# Designing a minibinder for an acyl carrier protein

The target is an acyl carrier protein from Actinomycetes.

Target sequence: MPNENTRARVREIVGEMSPSGKRDVAPADLLVEDLGYDSLAVIELSLQIESAFGLSSMSQGTVPDITTVQDVEDLVVRALATPIDAA

Starting binder sequence: SESEAARRARVLRRYRYLKRKLAREDPALLAEMERELRAIPGLTFEDFARVVERFFVEVEGPDAQ

The two are predicted to dock like this:
Amino acid sequence: MPNENTRARVREIVGEMSPSGKRDVAPADLLVEDLGYDSLAVIELSLQIESAFGLSSMSQGTVPDITTVQDVEDLVVRALATPIDAA
Amino acid sequence: SESEAARRARVLRRYRYLKRKLAREDPALLAEMERELRAIPGLTFEDFARVVERFFVEVEGPDAQ
């Protein structure tokens, strides 16, 4: 199922970029408290996700209401479902 | 004319390059760059890009790729 492949790939990226070094992330993991993300790490993550999935822009001037790894998954799945860009 | 997506990818690539290079060669400068970024309230992509590109030019010179 395409959404689950996307979600697994998002979790892989979130784990790879986690400041805490925790690689095996779960959807319920908290970005700040469990994985050590701060505002700089979140920008770096969003840019990597944009690059990895070919997204034009997710959220540049605003910090989304994201708290968990699943929130990032949902954001990416939703962005890919929007017919903005195929390229 | 570079697309906005391509510009964002380039900034990320430069940031990652700087982190790797400075971690080996000038950890104090790396700490300075990250401290400056973390000090910006409501850090936007444009703020991030401005700082990263400034440090990139400082490290590699104005003609670097």

Every structure and binding effect here is computed rather than measured.

1. Is complex formation with the target favoured or disfavoured by R16Q/E34L? Result: Favoured, by prediction, and this variant becomes the current lead. On the binder's first helix, Q16 keeps a hydrogen bond to target Q48 but gives up arginine's packing there and its salt bridge to target E44. Binder position 34 only grazes target L40 either way, so the contacts don't explain the gain.

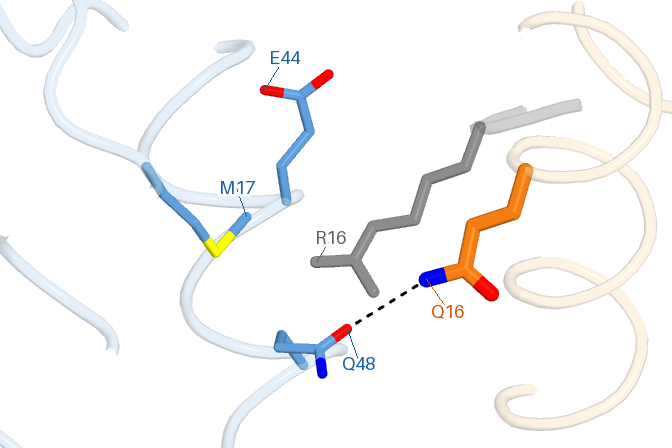
R16Q near target M17, E44 and Q48, with the old side chain gray, the new one orange and target residues blue. Each close-up shows one of several predicted models, with close polar atoms joined by dashes; the discussion ignores those that don't recur across predictions.

2. Would you expect L12W/Y15R to help the binder engage the target? Result: No, it should hinder engagement severely, and the lead stays. In the lead's first helix, L12 rests against target L47, while Y15 packs against and hydrogen-bonds to target E44. The variant cannot be placed reliably on the target, and neither swap can be singled out.

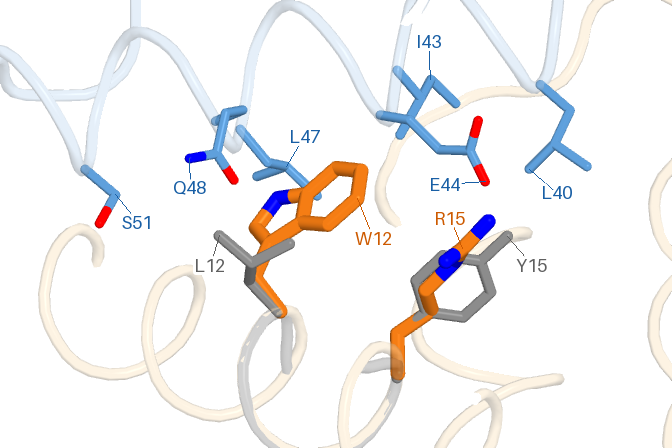
L12W/Y15R laid onto the earlier pose, near target E44, L47 and Q48.

3. How would R8Y/T44D change engagement with the target? Result: It greatly weakens predicted engagement and is dropped. Binder R8, on helix 1, lies against target L47 and pairs with target E50. Tyrosine lacks the positive charge and meets target S59 instead. Binder loop position 44 only brushes target I43 before and after, so the lost arginine contacts are the likelier cause.

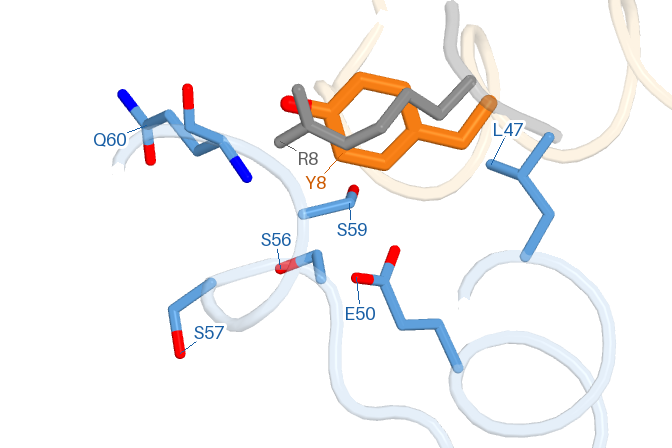
R8Y near target L47, E50 and S59.

4. Does L12W/F45H outperform the current lead in binding the target? Result: Yes, it is predicted to, and both swaps carry forward. Where leucine reached only target L47, the broad ring of binder W12 covers target E44, L47 and Q48 and hydrogen-bonds to Q48. On helix 3, binder H45 keeps target L47, adding packing with I43 and a hydrogen bond to S46. Either swap could help, and tolerance of tryptophan here suggests Y15R was the trouble in variant 2.

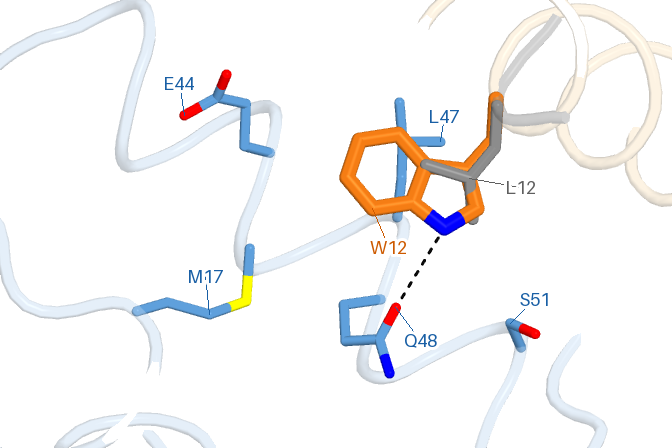
L12W near target E44, L47 and Q48.

5. What would you expect if W12H/R38L were applied to the binder? Result: Expect much weaker binding, so the lead holds. The swaps shrink the ring at binder position 12 and remove the charge that pairs binder R38, on helix 2, with target D38. Both losses plausibly matter, but no dependable bound structure emerges to confirm that.

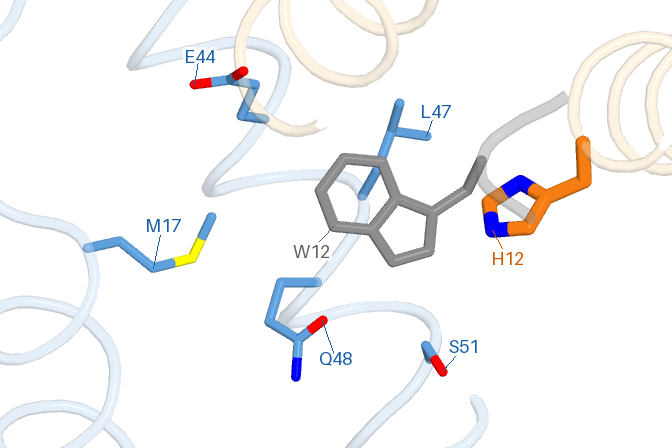
W12H laid onto the earlier pose, near target E44, L47 and Q48.

6. Is complex formation favoured or disfavoured by L43V/F48I? Result: Strongly disfavoured in the prediction, and neither swap is kept. In the binder's loop, V43 retains target S39 and L40 but loses I43. On helix 3, binder I48 retains target L40 and I43 but loses L47. Binder A5 also leaves target S56. The smaller side chains seem too short to cover this hydrophobic patch.

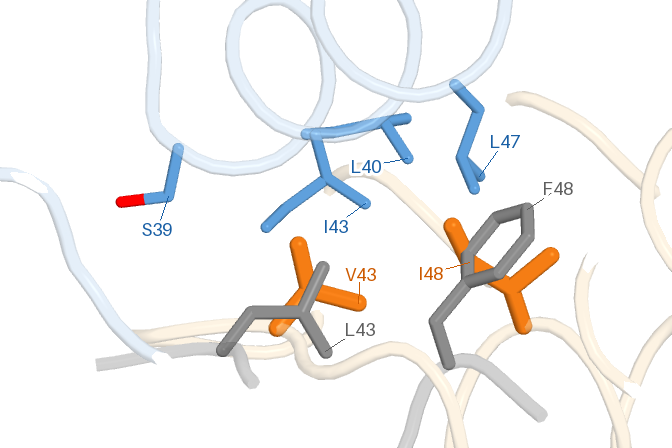
L43V/F48I near target S39, L40, I43 and L47.

7. Would you expect R38S/F48L to help the binder engage the target? Result: No, it should hinder engagement badly, leaving the lead unchanged. Binder S38 loses the salt bridge to target D38 and hardly reaches L40. Binder L48 only skims target L40, I43 and L47, where phenylalanine packed against them all. Losing charge pairing and hydrophobic cover together probably explains the drop.

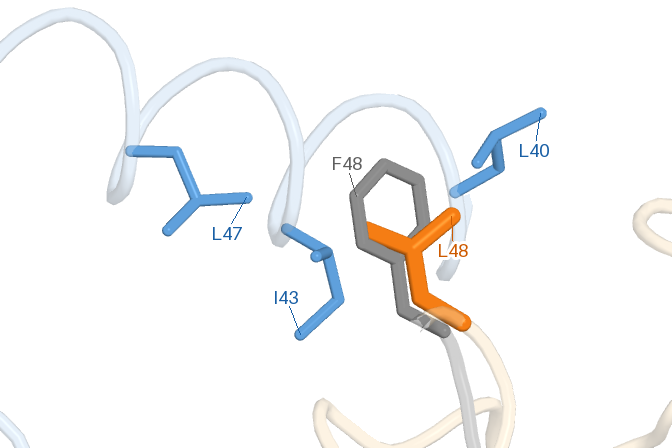
F48L near target L40, I43 and L47.

8. How would L34I/G61A change engagement? Result: It leaves predicted engagement about the same, and the lead is retained. Binder I34, on helix 2, settles against target L40, which leucine only grazed, without evident benefit. Binder loop position 61 makes no lasting contact with the target as either residue.

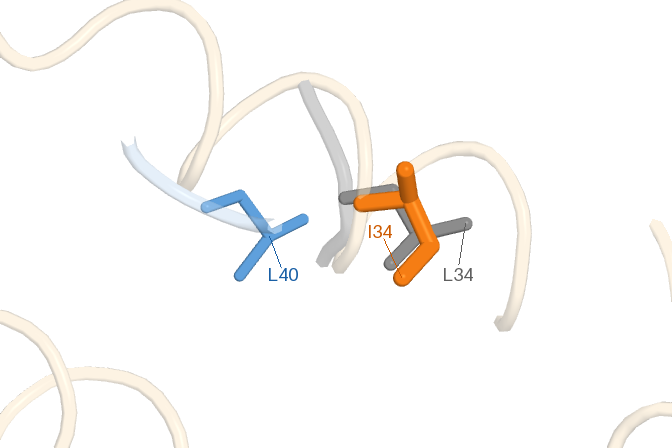
L34I beside target L40.

9. Does R8G/R38E outperform the current lead? Result: No, it underperforms in the prediction and is set aside. With no side chain, binder G8 loses the salt bridge to target E50 and most contact with L47. Binder E38 still meets target L40 but brings a negative charge close to target D38, probably turning attraction into repulsion.

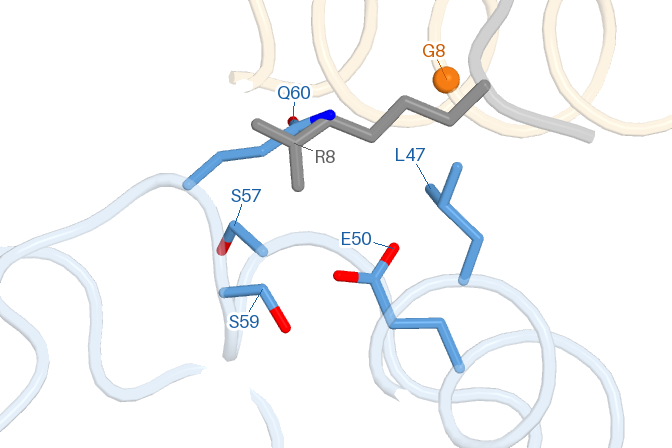
R8G near target L47 and E50.

10. What would you expect from applying Y15S/L34F? Result: Expect far weaker binding, so both swaps are discarded. Binder F34 gains packing against target L40 and E44, but S15 loses tyrosine's hydrogen bond and packing with that glutamate. Binder R38 also loses its salt bridge to target D38, and binder A5 leaves target S56. The missing tyrosine may be responsible, or the bulky phenylalanine may disturb its neighbours.

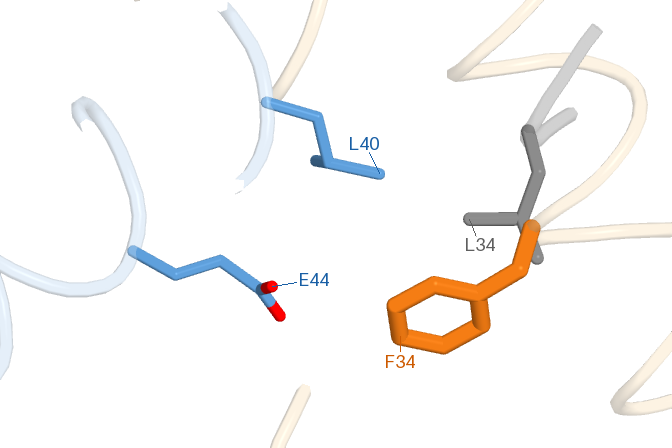
L34F near target L40 and E44.

11. Is complex formation favoured or disfavoured by L34I/L37P? Result: Heavily disfavoured, as modelled, and the lead stands. Binder L37 sits against target L40 in the lead, while the variant has no trustworthy bound arrangement. Since L34I was tolerated in variant 8, suspicion falls on proline, which cannot donate a backbone hydrogen bond and may distort helix 2.

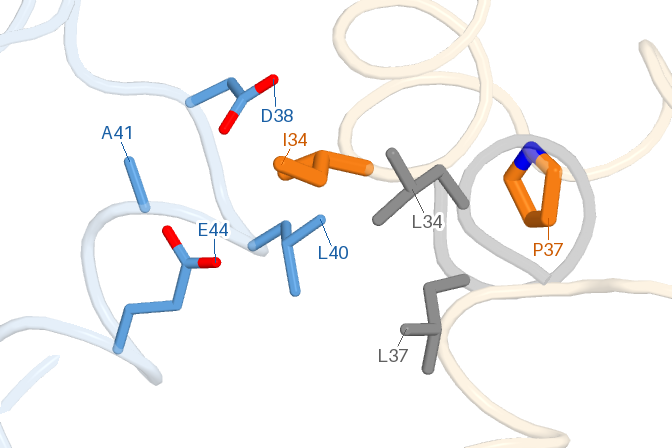
L34I/L37P laid onto the earlier pose, near target D38, L40 and E44.

12. Would you expect Y17R/H45F to help the binder engage the target? Result: Yes, it should help, and this becomes the current lead. The restored binder F45 keeps target L47 but gives up histidine's contacts with target I43 and S46. Binder position 17, on helix 1, has no persistent target contact before or after. The contacts leave this gain unexplained, though histidine's hydrogen bond appears dispensable.

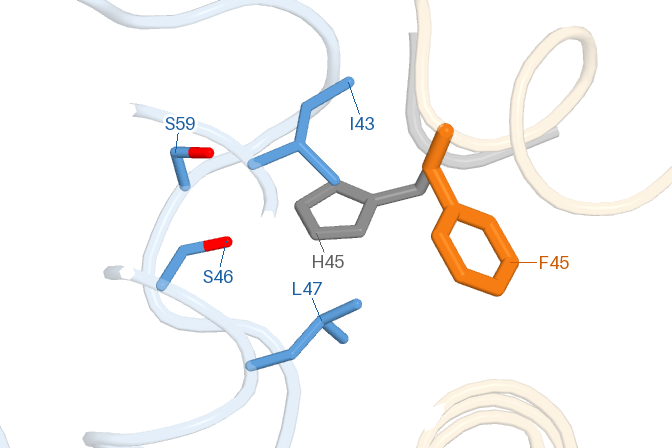
H45F near target I43, S46 and L47.

13. How would W12L/Q16E change engagement? Result: It weakens predicted engagement and is not kept. Binder L12 holds only target L47, losing tryptophan's packing with E44 and Q48 and its hydrogen bond. Binder position 16 scarcely meets target Q48 either way. This supports a role for the large ring, although extra negative charge facing an acidic target could also hurt.

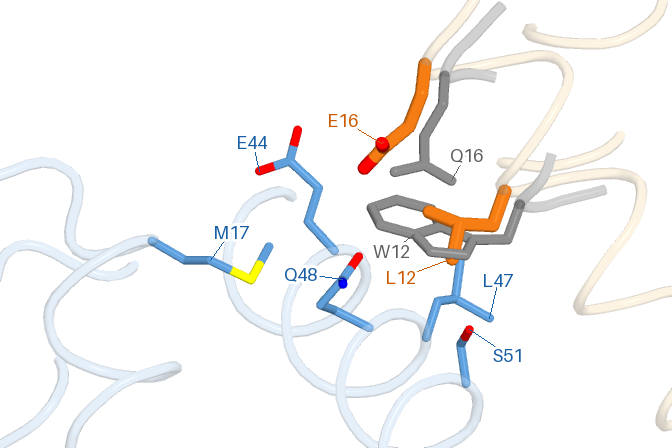
W12L/Q16E near target E44, L47 and Q48.

14. Does R8F/L43M outperform the current lead? Result: No, it is predicted to fall far short, and the lead remains. Binder F8 lies against target L47, E50 and S56 but cannot form a salt bridge. Binder M43 keeps target L40 and I43 while losing S39, and binder A5 parts from target S56. Aromatic packing seems a poor substitute for the charge pair, though methionine may share the blame.

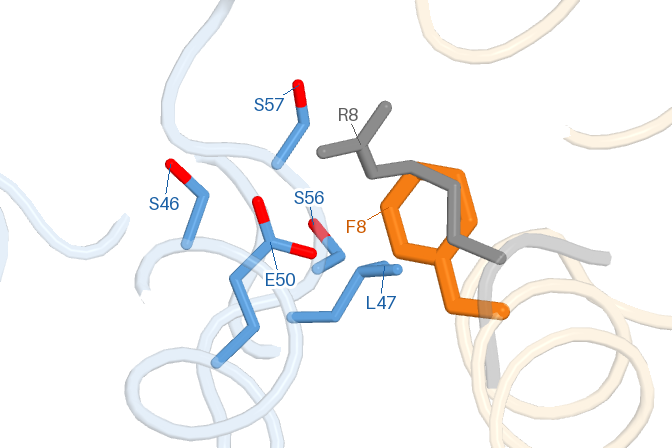
R8F near target L47, E50 and S56.

15. What would you expect from R8D/L37V? Result: Expect weaker binding, so neither swap carries forward. Binder D8 still meets target L47, but loses S57 and sets a negative charge beside target E50. Binder V37 preserves the contact with target L40, making the charge reversal the likelier cause.

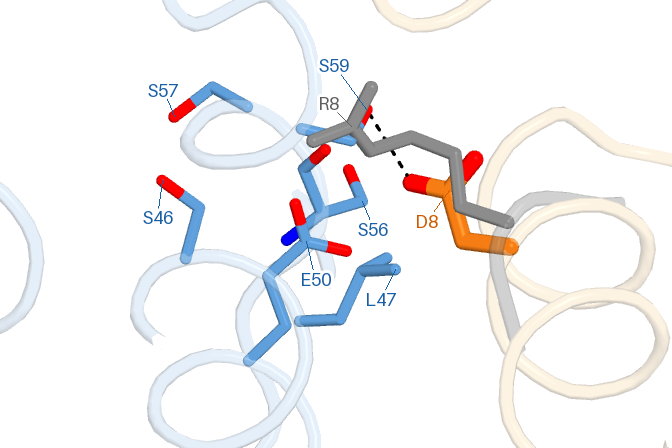
R8D near target L47, E50 and S57.

16. Is complex formation favoured or disfavoured by R8M/W12K? Result: Strongly disfavoured, by prediction, and the lead is kept. The binder shifts on the target: its K12 touches target L47 and takes over the salt bridge to E50, while its M8 moves to target Q60. Binder F45 and F48 both lose target L47, and binder A5 loses target S56. Relocating the positive charge may pull the binder off its hydrophobic footing.

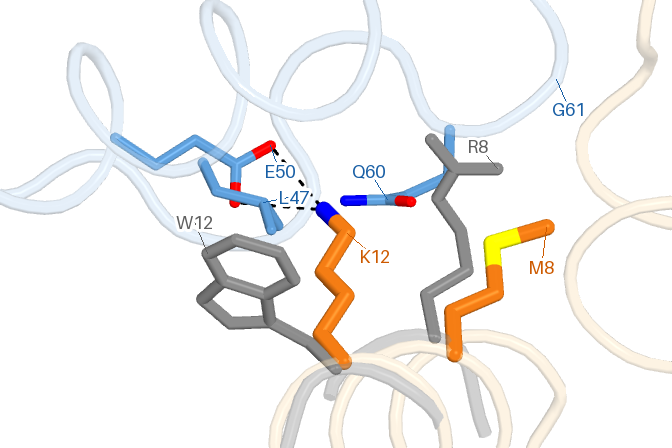
R8M/W12K with the old binder laid onto the new pose, near target L47, E50 and Q60.

The best design overall is variant 12, which carries L12W/R16Q/Y17R/E34L relative to the start. It is predicted to bind far better than the starting binder, with a confidently modelled interface.

Final binder sequence: SESEAARRARVWRRYQRLKRKLAREDPALLAEMLRELRAIPGLTFEDFARVVERFFVEVEGPDAQ

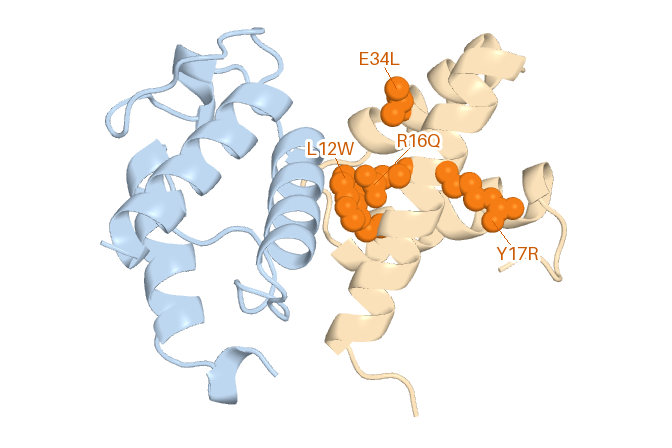
The whole final complex, with the target pale blue, the binder pale orange and side chains that differ from the start as orange spheres.

So what does this target want? The predictions favour generous hydrophobic cover over target L40, I43 and L47, supplied by binder L37, L43, F45 and F48. On the binder's first helix, they favour aromatic side chains that can also hydrogen-bond: W12 to target Q48, and Y15 to target E44. Around that patch, they favour positive charges facing the target's acids, with binder R8 at target E50 and binder R38 at target D38. Binder K19 also pairs with target E44, though it is never varied.

Because the swaps come in pairs, each position's role is an inference. Still, the predictions argue against removing or reversing the charge at binder positions 8 and 38, shrinking the side chains at 12, 15, 43 and 48, or putting proline in helix 2.